Biochemist: Which surface does the binder cover on this archaeal DUF5678 domain-containing protein?
The target is MASASMAMDAHRWLIDHPKEASEYQGRWVAVSGTGIELAAGSLSEIIKEKGAKNFLITKIPLLKEIEEVLY
The starting minibinder is MSSSSSKKEIAREIKREYLSIFEKFIKKIKKKDEENPEEIEKIYRQFERLMENFLVVIQLEDDDEEFYIYQSEAIKFVFLLKNLYLKAKR

This is the structural model for those sequences.
């Protein structure tokens, strides 16, 4: 699991780079303070990647999931 | 303590706080009269603070699927807030 400092930096990166993050819609990613380091199609796959747990692991939502909340 | 169940409960309570703040914010945006980029920024700062508390509480975590799913759901609000910010600017 990522340290609190790494996770906060990764969270900040996601907020500040929505266009880059949106290229990974529907995929699981490992995020650092400088960007997306790893990507996979499922949670099972991303947590098996060596070093992935050193980063913030999350799924990038589909645009349709976001639109459903708005509408 | 090494129980992932206890950490999951804490994570769920933090998620409930995110949902509560978010629902209030959505109601304001749908009214049109109260939405603005400054209010959107305030809400995501609240989410950022809650995320910090979450990460401090659960720094050492097992590979529990529910934790990663919860984390991804909390981060979905980050993306939603950003989309709302871009819409509010228009």
């Amino acid at each position: 699991m990522a340290s609190a400092s790494m996770a906060m930096d990764a969270h900040r990166w996601l907020i500040d780079h929505p266009k880059e993050a949106s290229e990974y819609q529907g995929r699981w990613v490992a995020v650092s303070g400088t960007g997306i380091e790893l990507a996979a199609g499922s949670l099972s796959e991303i947590i098996k990647e060596k070093g992935a747990k050193n980063f913030l692991i999350t799924k990038i939502p589909l645009l349709k999931e976001i639109e459903e909340v708005l509408y | 303590m090494s129980s992932s169940s206890s950490k999951k409960e804490i994570a769920r309570e933090i998620k409930r706080e995110y949902l509560s703040i978010f629902e209030k914010f959505i109601k304001k945006i749908k009214k049109k009269d109260e939405e603005n980029p400054e209010e959107i920024e305030k809400i995501y700062r609240q989410f950022e603070r809650l995320m910090e508390n979450f990460l401090v509480v659960i720094q050492l975590e097992d590979d529990d699927e529910e934790f990663y799913i919860y984390q991804s759901e909390a981060i979905k609000f980050v993306f939603l807030l950003k989309n709302l910010y871009l819409k509010a600017k228009r």

Structural biologist: A largely nonpolar one. The binder's second helix lies along the target's N-terminal helix, around A7, M8 and H11. Its third helix crosses the target's strand residues W28 and L56 to I60, then reaches I66, V69 and L70. These structures and binding effects are computed, not measured, and may be mistaken.

Biochemist: Is binding diminished when the binder carries Y68Q/I69F?

Structural biologist: Yes, predicted binding falls sharply. Y68, on the third helix, sits against the target's W28, L43, I47 and I57, while I69 only grazes that patch. The mutant has no reliable placement, but losing the aromatic ring is a plausible cause.

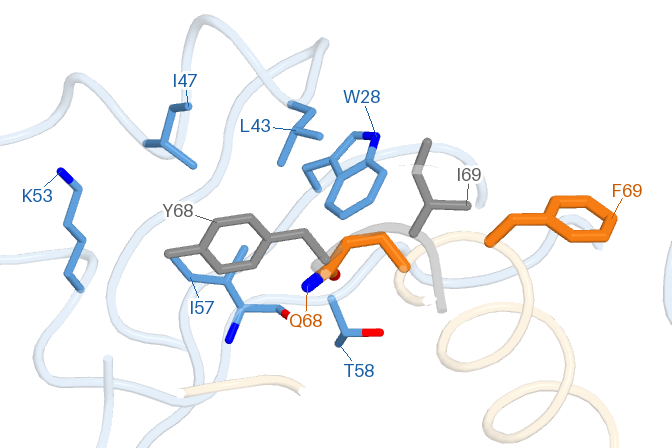
Y68Q/I69F laid onto the earlier pose near target W28, L43, I47 and I57, with old side chains gray, new ones orange and target residues blue. Dashes in these pictures mark polar contacts in a single prediction; the discussion ignores those that don't recur across predictions.

Biochemist: Is Y44L/M51L/E61S/K87L a tighter or a looser binder?

Structural biologist: Much looser, by prediction. Only M51 has a substantial contact to lose, with target H11. Branched leucine may fit there less well than flexible methionine, though the mutant's pose is uncertain and any of the replacements could contribute.

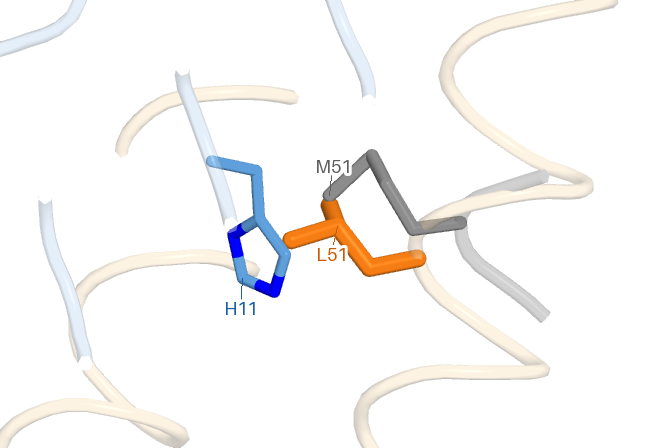
M51L beside target H11.

Biochemist: Any binding benefit from V78A?

Structural biologist: No predicted benefit or harm, so the starting design remains the current lead. Valine touches target H11 and I15. Alanine keeps only I15, which the binder's F79 now also touches, perhaps compensating for the smaller side chain.

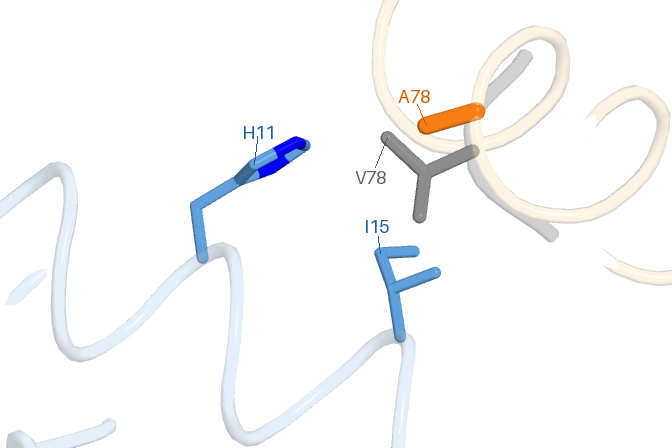
V78A with target H11 and I15.

Biochemist: Does I26V/D63E/L80Y/K87G strengthen the binder's hold?

Structural biologist: No, modelled binding weakens. L80 rests against target I66, V69 and L70, while the other positions make little or no contact. Tyrosine's rigid ring may fit poorly there, but without a dependable pose that is a guess.

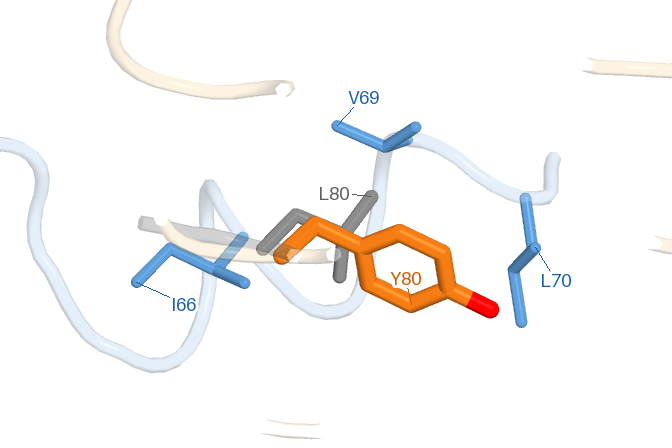
L80Y with target I66, V69 and L70.

Biochemist: How does E52V/K87H stack up against the current lead?

Structural biologist: Behind it in the predictions. E52 lies against target M8, and K87 brushes target L70. Valine is shorter than glutamate and less favorable in a helix, either of which might matter, though the new contacts are unresolved.

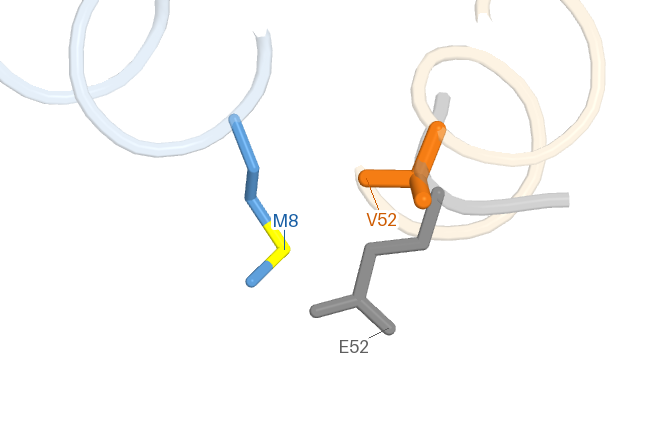
E52V beside target M8.

Biochemist: Is binding diminished in L55V/Q59N/E61D/L80I?

Structural biologist: No, it is predicted to be undiminished. V55 keeps leucine's contact with target A7, and position 59 shifts from target A4 to A7. D61 loses a marginal contact, and I80 retains target I66 and V69 but not L70. These conservative replacements seem tolerated together, but aren't kept.

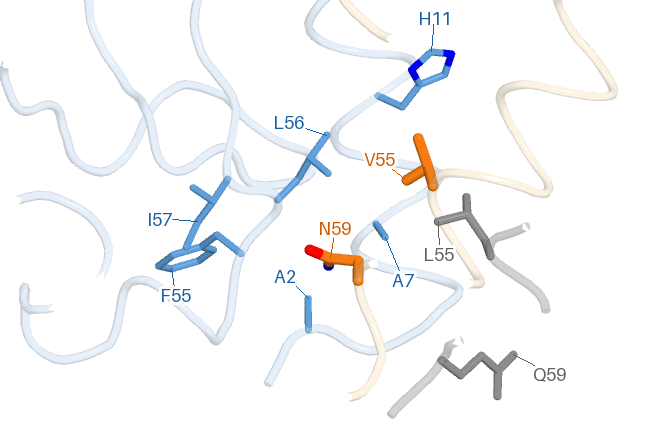
Q59N and L55V near target A2, A7, H11 and L56, with the old binder laid onto the new pose.

Biochemist: Tighter or looser with F22L/Q59N/L80I/K82R?

Structural biologist: Neither; computed affinity roughly matches the current lead. The binder loses contacts with target V69 at position 22 and target L70 at 80. However, N59 trades packing on target A4 for a hydrogen bond to A2's backbone, R82 adds packing to lysine's backbone bond with target I15, and F79 reaches target I66. Gains and losses may cancel.

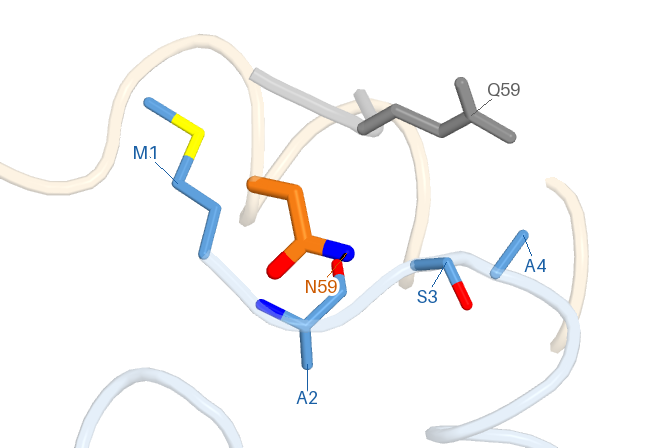
Q59N beside target M1, A2, S3 and A4.

Biochemist: Any benefit from Q59A/Y68W?

Structural biologist: None; the pair is a predicted liability. Alanine shortens a side chain that touches target A4, and tryptophan may be too bulky for tyrosine's site. The mutant can't be positioned with confidence, so that is inference.

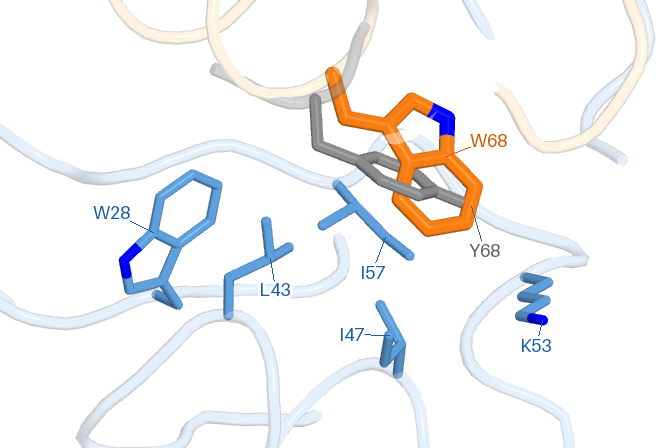
Y68W among target W28, L43, I47 and I57.

Biochemist: Does E48H/I58L/K76H/L84W strengthen binding?

Structural biologist: No, it is expected to weaken. E48H removes the negative charge that pairs with target R12, while rings replace the side chains touching target P61 at 76 and target L70 at 84. The pose is doubtful, and I can't separate those effects.

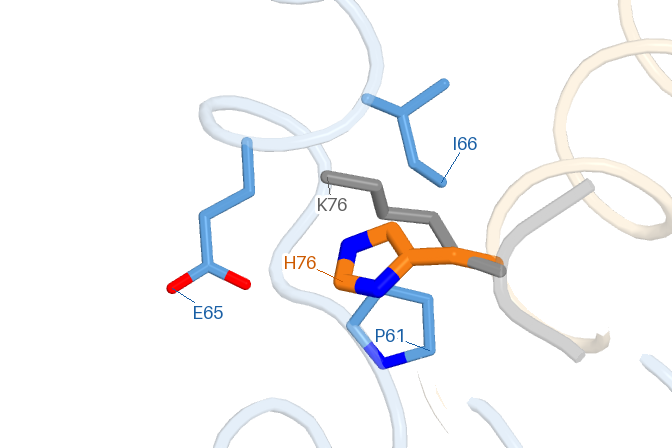
K76H near target P61, E65 and I66.

Biochemist: Where does Q59I/E65D/I75V/N83Q stand against the current lead?

Structural biologist: Far behind, as modelled. The original residues touch the target's A4, L43, T58 and I66, respectively, so the replacements disturb widely spread contacts at once. No trustworthy pose emerges to show which matters.

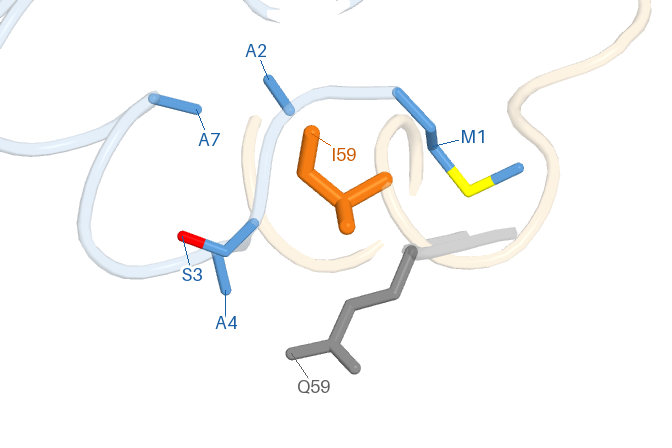
Q59I near target M1, A2, S3, A4 and A7.

Biochemist: Is binding diminished by Y68F alone?

Structural biologist: Yes, predicted binding drops, and the placement becomes uncertain. Phenylalanine keeps the ring that meets target W28, L43, I47 and I57, and lacks only the hydroxyl. That group apparently matters, although tyrosine's packing contacts don't explain why.

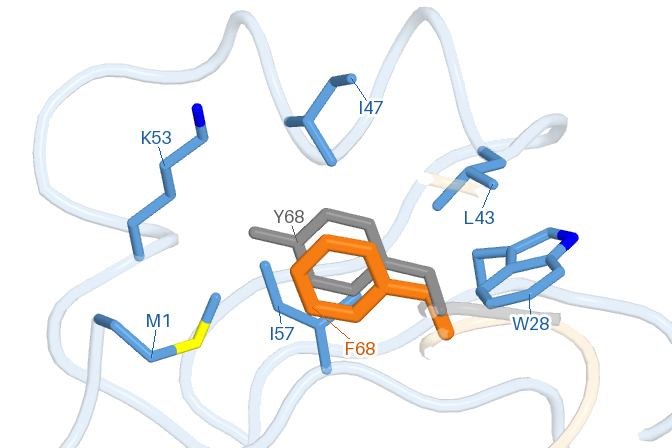
Y68F among target W28, L43, I47 and I57.

Biochemist: Is E61H/K76R tighter or looser?

Structural biologist: Looser in the model, with no settled pose. E61, in a loop, just skims target M1, and K76 leans on target P61. Arginine preserves the positive charge, so its broader tip, or the loop replacement, may be responsible.

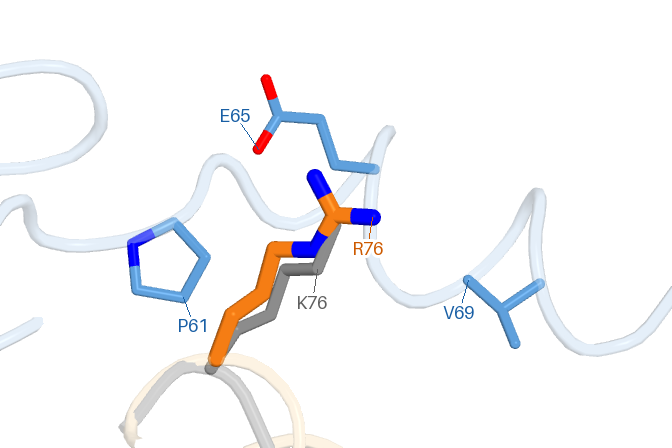
K76R near target P61, E65 and V69.

Biochemist: Does L55M/L60I/I69V/K76S bring any benefit?

Structural biologist: None; it is predicted to hurt. The substantial contacts at stake are L55 with target A7 and K76 with target P61. Serine may be too short to reach that proline, but the mutant's arrangement is too uncertain to tell.

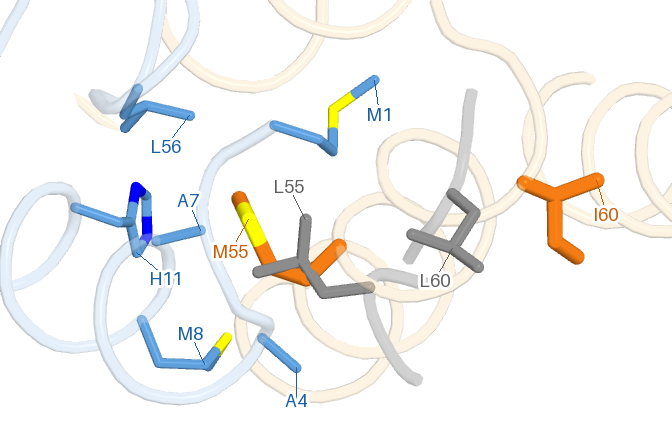
L55M and L60I near target M1, A4, A7, M8, H11 and L56.

Biochemist: Does E48D/L55F/K76Q/N83V strengthen the hold?

Structural biologist: Yes, predicted binding strengthens, and this becomes the current lead. Where L55 meets only target A7, F55 spans A4, A7, M8, H11 and L56, suggesting that the ring fills spare nonpolar space. D48 preserves the salt bridge to target R12, Q76 touches target K59 as well as P61, and V83 stays on target I66.

Elsewhere, S72 gains a hydrogen bond to target K59's backbone and F79 gains target I15 and P18, while L80 loses target V69. F55 is the most conspicuous change, but the credit belongs to the set.

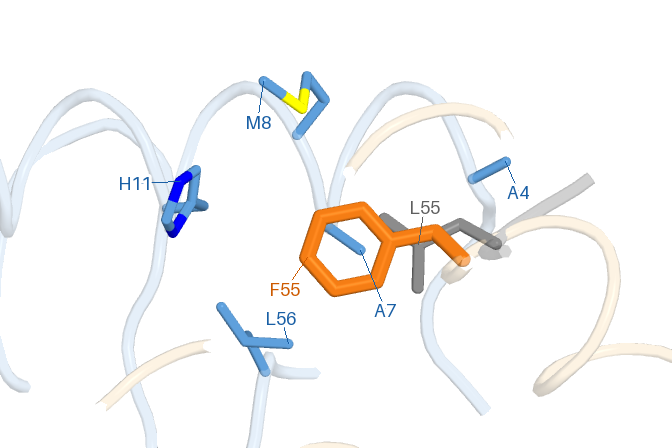
L55F among target A4, A7, M8, H11 and L56.

Biochemist: How does Y44L/D48W/V78P/F79L compare with that lead?

Structural biologist: Far behind in predicted binding, with no credible pose. Tryptophan forfeits the salt bridge to target R12, and proline probably distorts the third helix. Leucines replace the rings of Y44, on target I15, and F79, on target I15, P18, A21 and P61. Any of these could be costly.

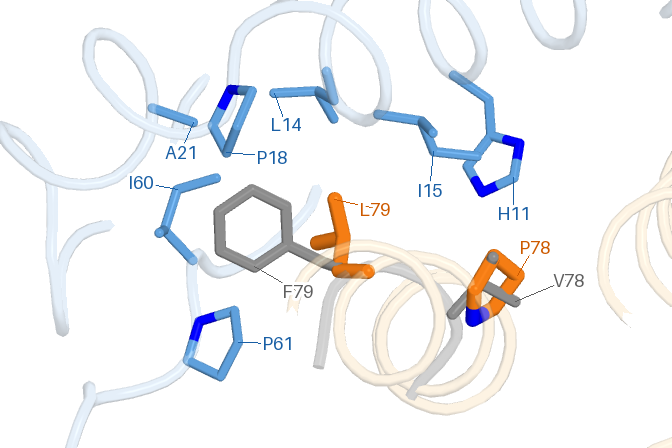
F79L and V78P near target H11, L14, I15, P18, A21 and P61.

Biochemist: Is binding diminished in A11L/L80K?

Structural biologist: No, it is predicted to improve, and both replacements carry forward. Position 11 makes no lasting target contact before or after. K80 keeps leucine's contacts with target P61 and I66 and adds E65 and V69. Lysine may suit this spot because its long stem can pack while its charge complements a nearby glutamate. The binder's K30 also gains a hydrogen bond to target L70's backbone, and K87 a salt bridge to target E67.

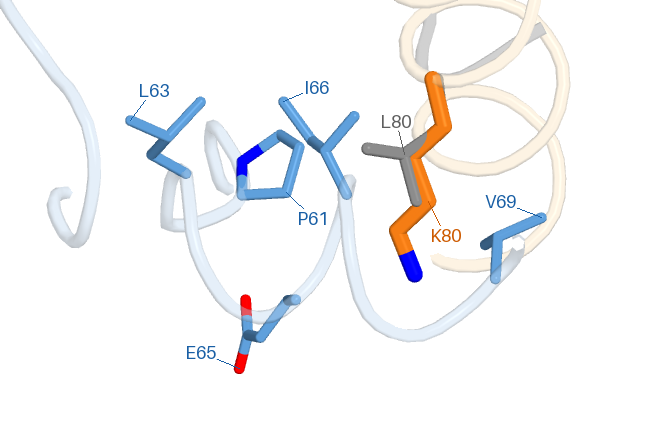
L80K with target P61, E65, I66 and V69.

Biochemist: Tighter or looser with K30F/Y68F/F79S/K80N?

Structural biologist: Far looser, by computation. F30 cannot make lysine's hydrogen bond to target L70, and Y68F is already unfavorable alone. Serine and asparagine shorten side chains with broad contacts around target P61. The pose is unreliable, but the losses may compound.

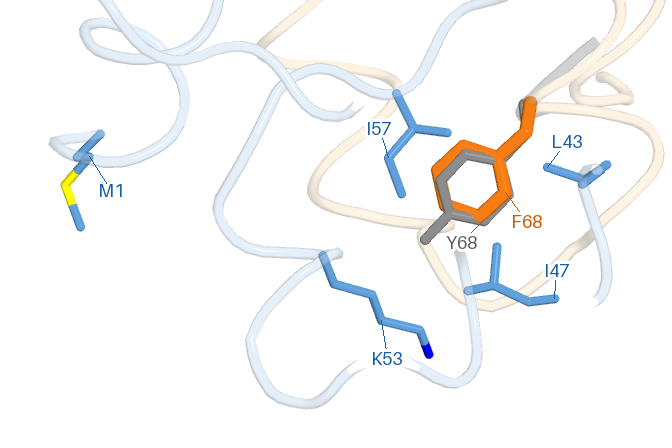
Y68F among target M1, L43, I47 and I57.

Biochemist: Any benefit from I75V by itself?

Structural biologist: Yes, a predicted benefit, making this the current lead. Valine touches target L56 and T58, just as isoleucine does. Q59 gains contact with target A4, while Q71 loses its hydrogen bond to target I57's backbone. A smaller side chain may seat better against the strand, though the contacts don't establish that. The earlier poor mutant containing I75V may reflect its other replacements or its different background.

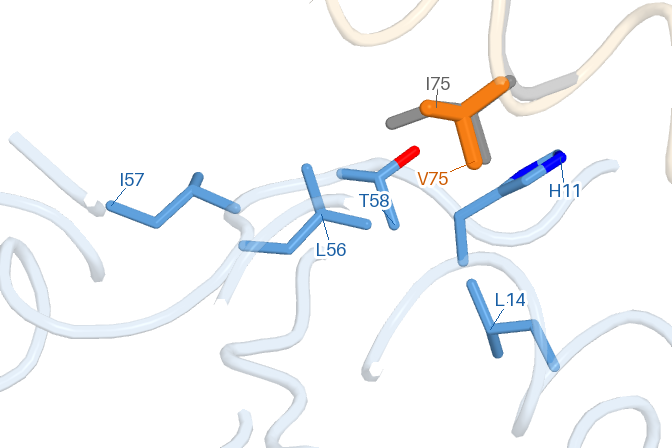
I75V near target L56, I57 and T58.

Biochemist: Does F54I/V56Q/F77K/K82S strengthen binding?

Structural biologist: Yes, modelled binding is stronger, and these are kept. The contacts don't account for it. Positions 54 and 77 have no steady target partner, and 56 still only grazes target A4. S82 touches target I15 but lacks lysine's hydrogen bond to its backbone. The binder also loses E52's salt bridge to target R12, M51's contact with target M8 and K80's with target V69.

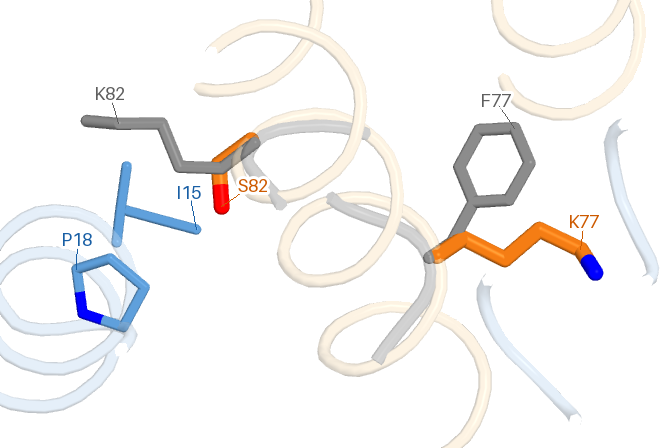
K82S and F77K with target I15 and P18.

Biochemist: Which design comes out best overall?

Structural biologist: That last mutant, which combines E48D/L55F/K76Q/N83V, A11L/L80K, I75V and F54I/V56Q/F77K/K82S. Its interface is modelled with confidence, and its predicted binding is far better than the starting design's.
Its sequence is MSSSSSKKEILREIKREYLSIFEKFIKKIKKKDEENPEEIEKIYRQFDRLMENIFQVIQLEDDDEEFYIYQSEAVQKVFKLSVLYLKAKR

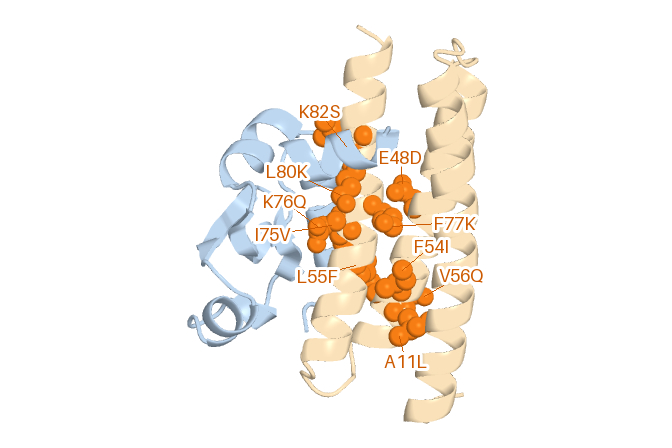
The final complex, with the target pale blue, the binder pale orange and side chains that differ from the start as orange spheres.

Biochemist: So what does this target want from a binder?

Structural biologist: The predictions favor aromatic residues on its nonpolar patches: F55 against the target's N-terminal helix and L56, Y68 against target L43, I47 and I57, and F79 between target P18, A21 and P61. They favor compact valine at 75 against the target's strand, with S72 hydrogen bonding nearby. Around these, they favor an acid at 48 for target R12, glutamine at 76 and lysine at 80 beside target P61, and lysines at 30 and 87 for target L70's backbone and E67.

They argue against replacing Y68, even with phenylalanine. More tentatively, they disfavor shrinking F79, losing the acid at 48 or putting proline in the third helix. Only Y68F, V78A and I75V appear alone, so the other preferences rest on contacts and combined replacements.